The target is the bacterial arsenite efflux transporter metallochaperone ArsD: MARLEIFEPARCCPSGVCGTNIDQGLVQFTADLEWVKSRGVEVERYNLAQQPDKFVQSEPVKNAMALAGDKCLPIILADGRIVAQNTYPDRSILARLAGLATE

The starting design is a minibinder of 76 residues: SRKRMERRVNEALKIIDRYEKKGLISKKLAEKKKSIIKKAFKLAKDENDKKVLAIAIKAILPNLVIEAKQYAKKNN

Backbone model:
């Protein structure tokens, strides 16, 4: 199983709420991450406005942002390697990226 | 440059201080946000570090406005 790190843009609160609006895709992604965590996968989420130090400290994220700005976000790392950019994968893709057994 | 980035950091800290002094955010939140920016600035050494920090600083004001609106709802 891989350790997942999700680096998210600053436009929303850490809970996925964007001002007064709820992004339903982000709500579903949060539920899918909780499911992945329940399967024993380590998951960390970082927001650019809340944990900018984590973005600076990650070489692959820093390099991607130096080229594309925040448009490359979200970025998902699996064991420190970029496995997704600018997309919130669905549950089946997340499971594969985390190295969970497929059934 | 580092001097240019230091000016951006200082301006962001002043904006956060202004929000706290106006009662738009709590003192605890203001101190947390300033600490986060200062820590990121201390860690930002190469040019790519500074680019990432610059992007983060540009995002702080919109995020701070959202938090101030939420704080006002709770204290209204």
């Amino acid at each position: 199983m891989a350790r997942l790190e999700i680096f998210e843009p600053a436009r929303c609160c850490p809970s996925g709420v964007c001002g007064t609006n709820i992004d339903q895709g982000l709500v579903q992604f949060t539920a899918d991450l909780e499911w992945v965590k329940s399967r024993g996968v380590e998951v960390e989420r970082y927001n650019l406005a809340q944990q900018p130090d984590k973005f600076v400290q990650s070489e692959p994220v820093k390099n991607a942002m130096a080229l594309a700005g925040d448009k490359c976000l979200p970025i998902i790392l699996a064991d420190g390697r970029i496995v997704a950019q600018n997309t919130y994968p669905d549950r089946s893709i997340l499971a594969r990226l985390a190295g969970l057994a497929t059934e | 440059s580092r001097k240019r980035m230091e000016r951006r950091v200082n301006e962001a800290l002043k904006i956060i201080d202004r929000y706290e002094k106006k009662g738009l955010i709590s003192k605890k939140l203001a101190e947390k946000k300033k600490s986060i920016i200062k820590k990121a600035f201390k860690l930002a050494k190469d040019e790519n570090d500074k680019k990432v920090l610059a992007i983060a600083i540009k995002a702080i004001l919109p995020n701070l406005v959202i938090e101030a609106k939420q704080y006002a709802k709770k204290n209204n």

The site centres on a helical stretch of the target, where the nonpolar P52, F55, V56, M65 and A66 lie among the charged D53 and K62. Loops border it, including target L48 to Q50, A10 to C12 and C18 to T20. The binder meets this surface with its second and third helices and the loop between them. All structures and outcomes described here are computed, and none comes from a laboratory measurement.

The first mutant combines L43V and I55L. In the starting design, L43 on the binder's second helix rests against target Q57, while I55 on the third helix lies against target M65, G69 and D70. The pair is predicted to improve binding and becomes the running best. V43 touches target D53 and V56 as well as Q57, and L55 keeps M65 and G69 but leaves D70. Binder A40 also gains target D53, and binder A56 gains target P52. The shorter valine may let the helices settle closer, although neither mutation can be credited alone.

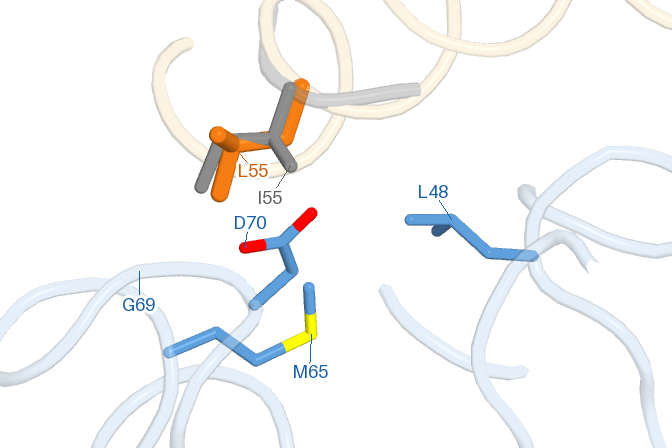
I55L is shown with target L48, M65, G69 and D70, with the old side chain in gray, the new one in orange and target residues in blue. Each close-up shows one of several predicted models, with close polar atoms joined by dashes; the text goes by what most predictions agree on, which may be fewer bonds.

N48F alters a third-helix residue that packs against target K62 and A66 and hydrogen-bonds to target N63. Computed binding goes down. The phenylalanine touches the same residues but cannot form the hydrogen bond, and binder A40 loses target D53. An aromatic ring seems a poor substitute for a small amide at this partly polar edge.

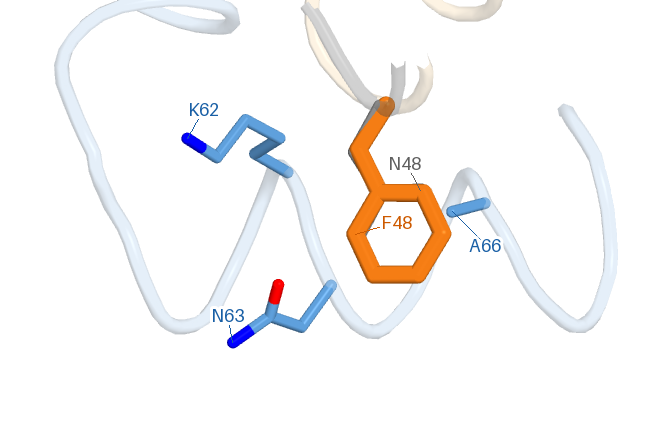
N48F is shown beside target K62, N63 and A66.

Further along the third helix, Q70 only grazes target V17. With Q70E, the score is about the same, and the running best stands. The glutamate finds no lasting partner, and a new contact between binder I66 and target C12 brings no evident benefit.

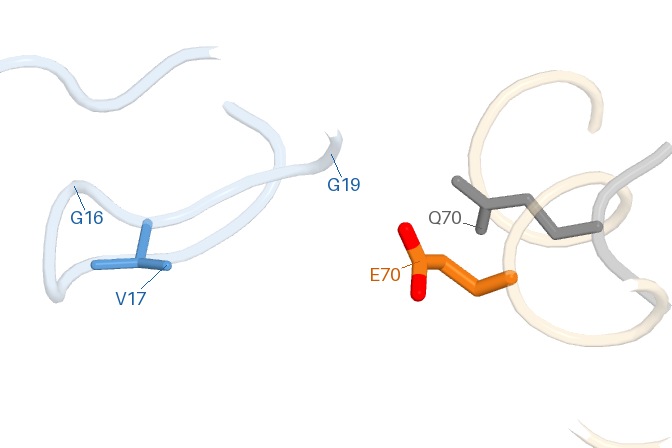
Q70E is shown near target G16, V17 and G19.

The next mutant joins N48E to V52Y. N48 makes the hydrogen bond to target N63, and V52, also on the third helix, sits among target F55, V56, K62 and M65. This combination is predicted to impair binding severely. No reliable bound arrangement emerges, so its contacts cannot be read. Tyrosine may be too large for the space that valine fills, but the glutamate could also contribute.

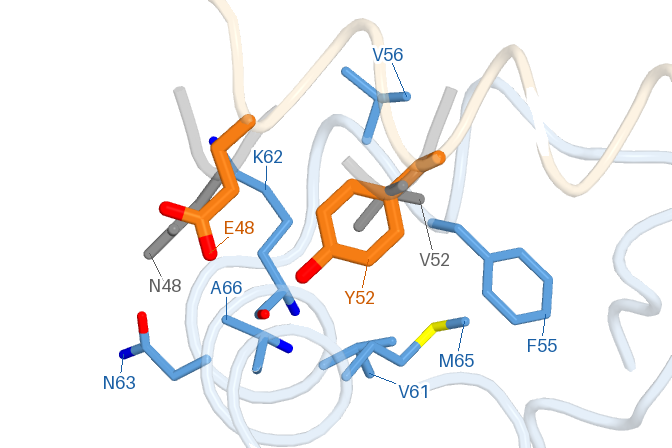
V52Y and N48E are shown with target F55, V56, K62, N63, M65 and A66.

Q70A trims the glutamine that brushes target V17. Computed binding is essentially unchanged, and the mutation is not kept. Alanine makes no persistent contact, suggesting that the glutamine contributes little.

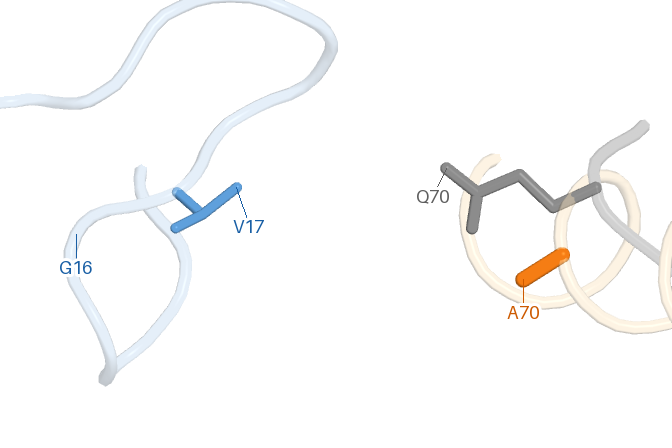
Q70A is shown near target G16 and V17.

A40L enlarges a second-helix residue lying against target P52 and D53. The mutant is inferior by the score. Leucine reaches target P52 and V56, but the binder shifts: its I36 loses target Q50, and its K39 and V43 lose their packing on target D53, while its I66 gains target C12. The likely explanation is that the helix approaches too closely here to accommodate a larger side chain.

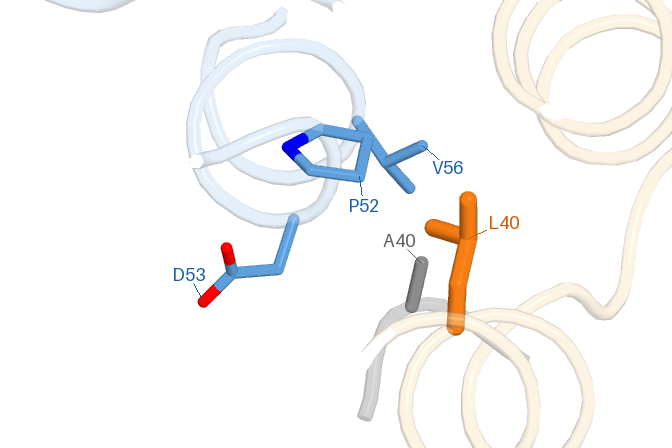
A40L is shown against target P52, D53 and V56.

K39Q and E67Y are made together. On the second helix, K39 forms a salt bridge with target D53, whereas E67 on the third has no stable partner in the running best. Computed binding falls sharply. Q39 still touches D53 but cannot pair with its charge, and Y67 merely skims target C12. Binder A59 gains target L48, and binder A40 loses D53. The missing salt bridge is a plausible cause, though the tyrosine's share is unknown.

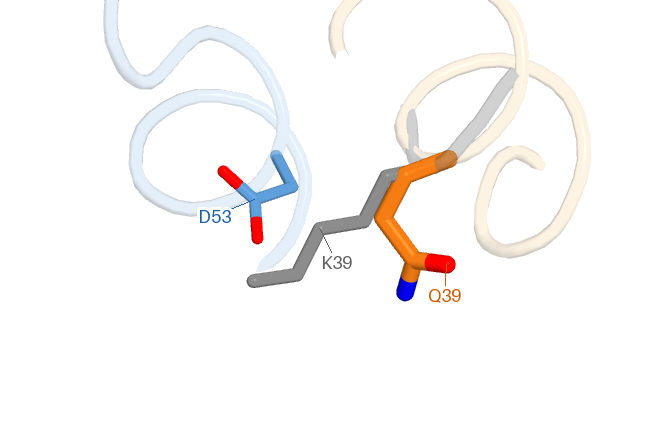
K39Q is shown with target D53.

V52I is paired with N63L, both on the third helix. V52 occupies the patch formed by target F55, V56, K62 and M65, and binder N63 now makes only glancing contact with target A49. The mutant is superior by the score, and both mutations are carried forward. I52 keeps the same neighbours with an extra methyl group, while L63 packs against the target loop at A10, R11 and C12. Binder E67 also reaches C12, although binder K51 loses its packing on target A66. Fuller filling of the patch, new nonpolar contact with the loop, or both could explain the gain.

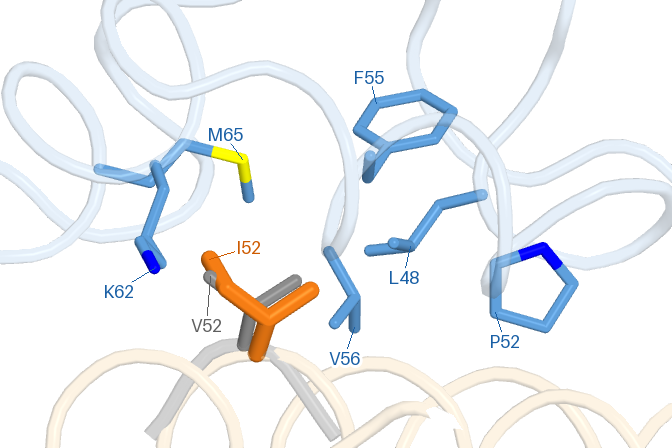
V52I is shown among target L48, P52, F55, V56, K62 and M65.

E11A changes a residue on the binder's first helix that has no regular contact with the target. Predicted binding holds level, and the running best is retained. The alanine is likewise out of contact. Binder V43 loses target Q57 and binder N48 loses target A66, without apparent cost.

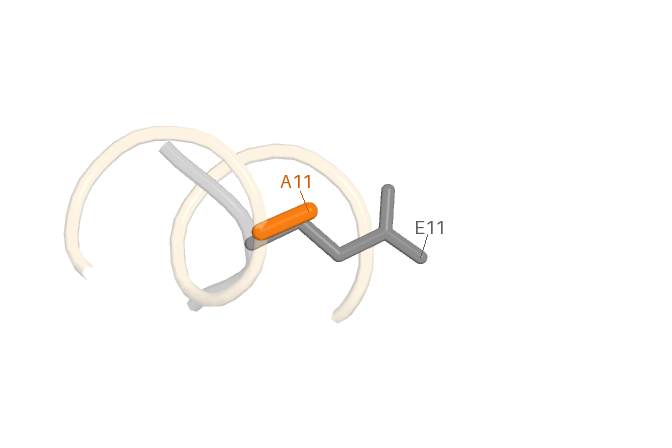
E11A is shown with no target residue close enough to be drawn.

K39A and A40P alter neighbours on the second helix, which in the running best touch target D53 and P52, respectively. Together they are predicted to impair binding. A39 no longer reaches the target, and although P40 touches P52 and D53, binder V43 comes away from target D53, V56 and Q57. Proline lacks the backbone hydrogen that a helix needs and may distort this segment. Removing the lysine could matter too.

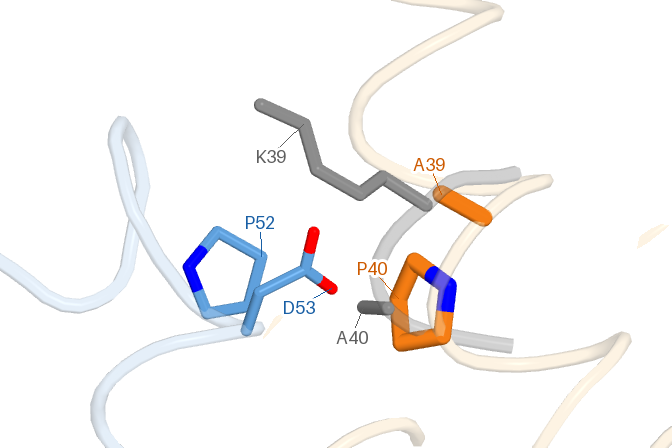
A40P and K39A are shown beside target P52 and D53.

Another mutant couples L63A with Q70R. L63 lies on target A10, R11 and C12, while Q70 has no consistent partner at this stage. Computed binding goes down. A63 makes no lasting contact, binder E67 loses target C12, and R70 only brushes target C18. The result fits a useful role for leucine against the loop, although an effect of the arginine cannot be excluded.

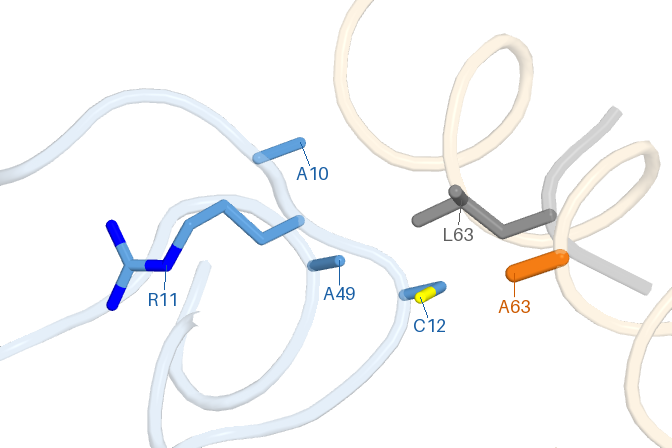
L63A is shown with target A10, R11, C12 and A49.

A40K is combined with I60L. A40 rests on target P52, and I60 on the third helix rests on target A49. By the score, this mutant is far inferior. Its position on the target is too uncertain for contacts to be assigned. Crowding by the long lysine would agree with the A40L result, but the altered branching at position 60 may also play a part.

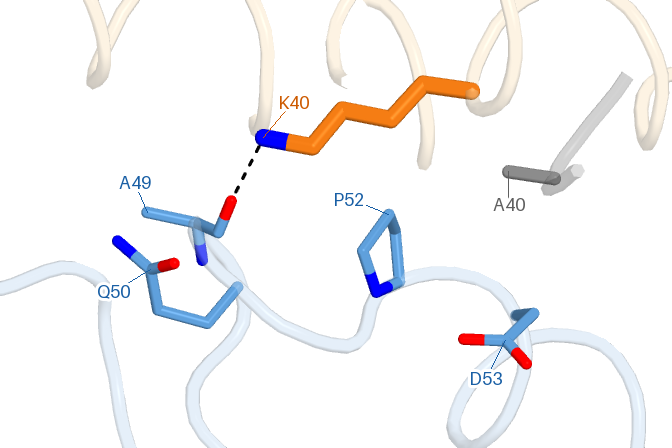
A40K is shown with target A49, Q50, P52 and D53.

D49Q replaces a third-helix aspartate that touches target V56 and forms a salt bridge with target K62. It is predicted to improve binding and joins the running best. Glutamine gives up the salt bridge, but packs against both V56 and K62 and hydrogen-bonds to the backbone of V56. Its longer, neutral side chain can donate a hydrogen bond, as a charged aspartate cannot, and is probably less costly to shield from water.

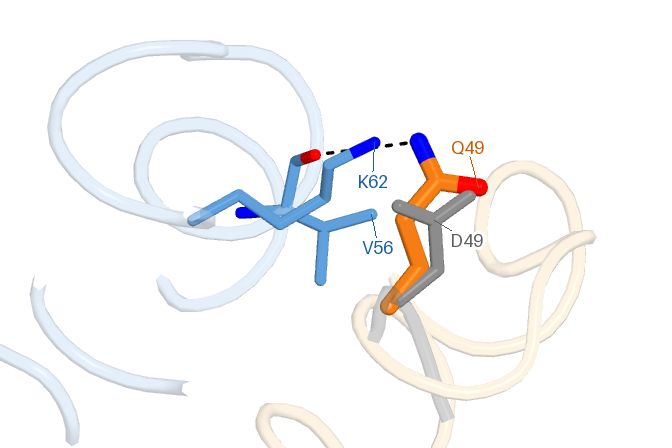
D49Q is shown with target V56 and K62.

In the binder loop between the second and third helices, A44 lightly touches target V56. A44S leaves computed binding much as it was and is not adopted. Serine makes the same marginal contact, so its hydroxyl appears to add little. Binder V43 loses target V56 and binder I52 loses target F55, with no clear penalty.

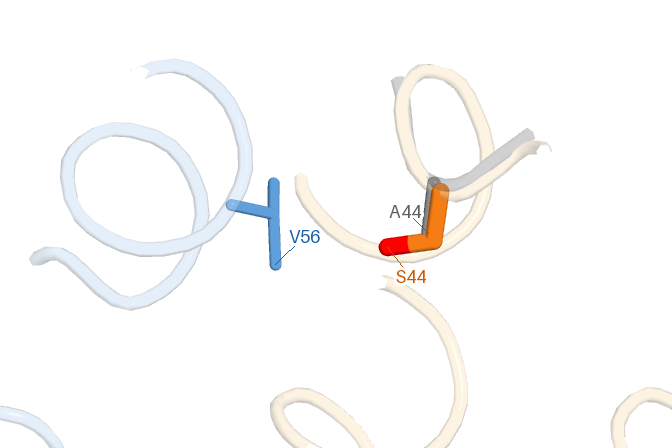
A44S is shown near target V56.

A44S is then combined with Q70E, on a running best in which A44 skims target V56 and Q70 now packs against target G19. The score shows no real difference. Both new side chains keep those contacts, which may explain the tolerance, although binder I52 again loses target F55.

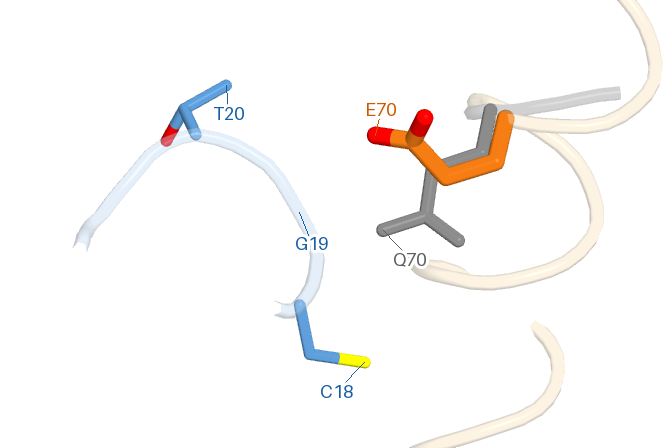
Q70E is shown beside target C18, G19 and T20.

L55M accompanies Q70E in the following mutant. Here L55 lies against target G69, and Q70 against target G19. Computed binding neither rises nor falls appreciably. Methionine touches target M65 as well as G69, E70 stays on G19, and binder I66 trades target C12 for C18. Another flexible nonpolar side chain seems acceptable at position 55, but the extra contact gives no reason to keep it.

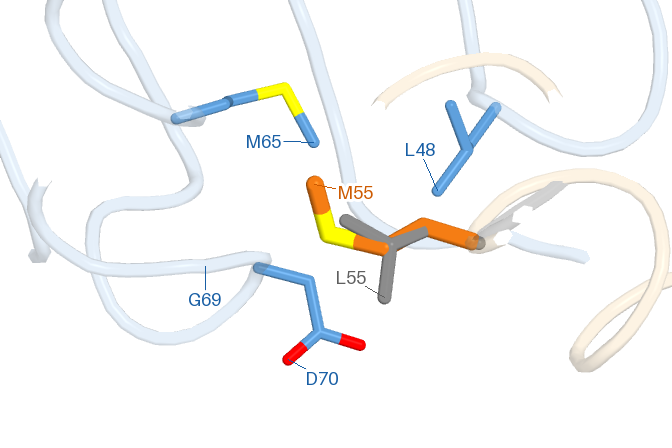
L55M is shown with target L48, M65, G69 and D70.

L13F, at a first-helix position with no sustained target contact, is also paired with Q70E, which replaces the glutamine on target G19. The mutant is comparable to the running best by the score and is set aside. F13 stays clear of the target and E70 only grazes G19, so neither appears to add to the interface.

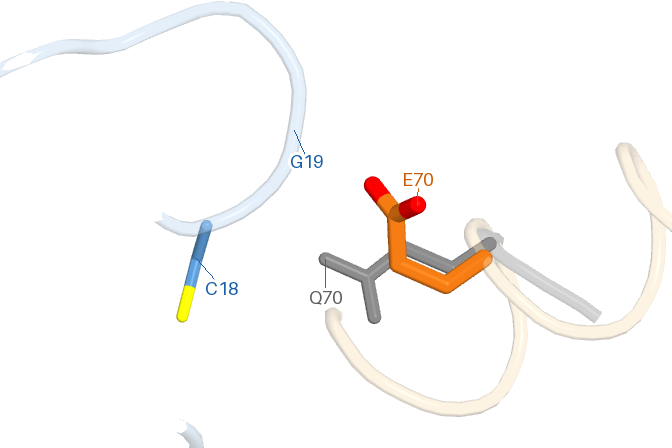
Q70E is shown near target C18 and G19.

Q70E is also made alone on this running best, where the glutamine rests on target G19. It is predicted to have little effect on binding, and Q70 is retained. The glutamate brushes target G19 and T20, while binder L63 loses target A10 and binder I66 loses target C12. These peripheral contacts can evidently vary at little cost.

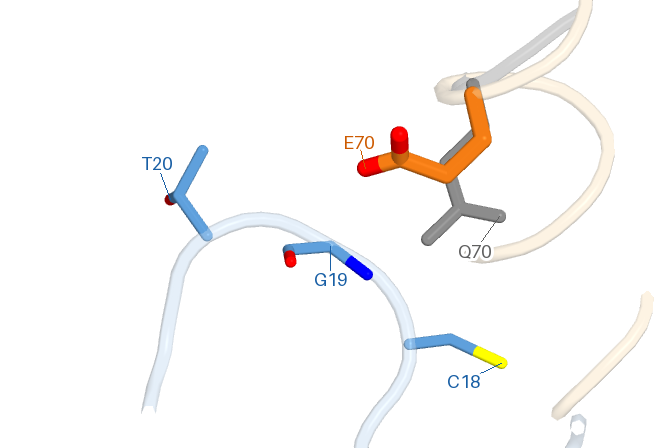
Q70E is shown with target C18, G19 and T20.

The best design overall carries L43V, D49Q, V52I, I55L and N63L. It is far superior to the starting design by the score, and its interface is predicted with confidence.

Its sequence is: SRKRMERRVNEALKIIDRYEKKGLISKKLAEKKKSIIKKAFKVAKDENQKKILALAIKAILPLLVIEAKQYAKKNN

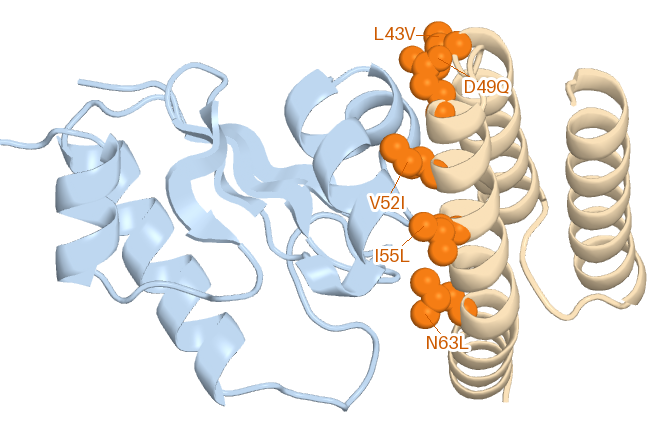
The whole final complex is shown with the target in pale blue, the binder in pale orange and the side chains that differ from the start as orange spheres.

The predictions favor a binder that covers the helical patch of ArsD with modestly sized nonpolar side chains. Binder I52 sits among target F55, V56, K62 and M65, with V43 against target D53, V56 and Q57, and leucine or methionine at position 55 against target G69. Binder I36, A56 and I60 cover the target from L48 to P52, and L63 extends the interface to target A10, R11 and C12. The mutations at positions 43, 52, 55 and 63 arrived in pairs, so their individual worth remains uncertain. Alanine is favored at position 40, close against target P52 and D53.

Around this core, the predictions favor well-placed polar groups: glutamine at binder position 49 for the backbone of target V56, asparagine at 48, and probably lysine at 39 for target D53. Binder D46 pairs with target K62 and binder K51 hydrogen-bonds to the backbone of target A66, though neither was varied. They disfavor bulk at position 40 and phenylalanine at 48. On the less certain evidence of paired mutations, they also argue against proline at 40, tyrosine at 52, alanine at 63 and loss of the charge at 39. Binder positions 11, 13 and 44 tolerate the substitutions tried, as position 70 does alanine and glutamate, but none of these offers a predicted gain in binding.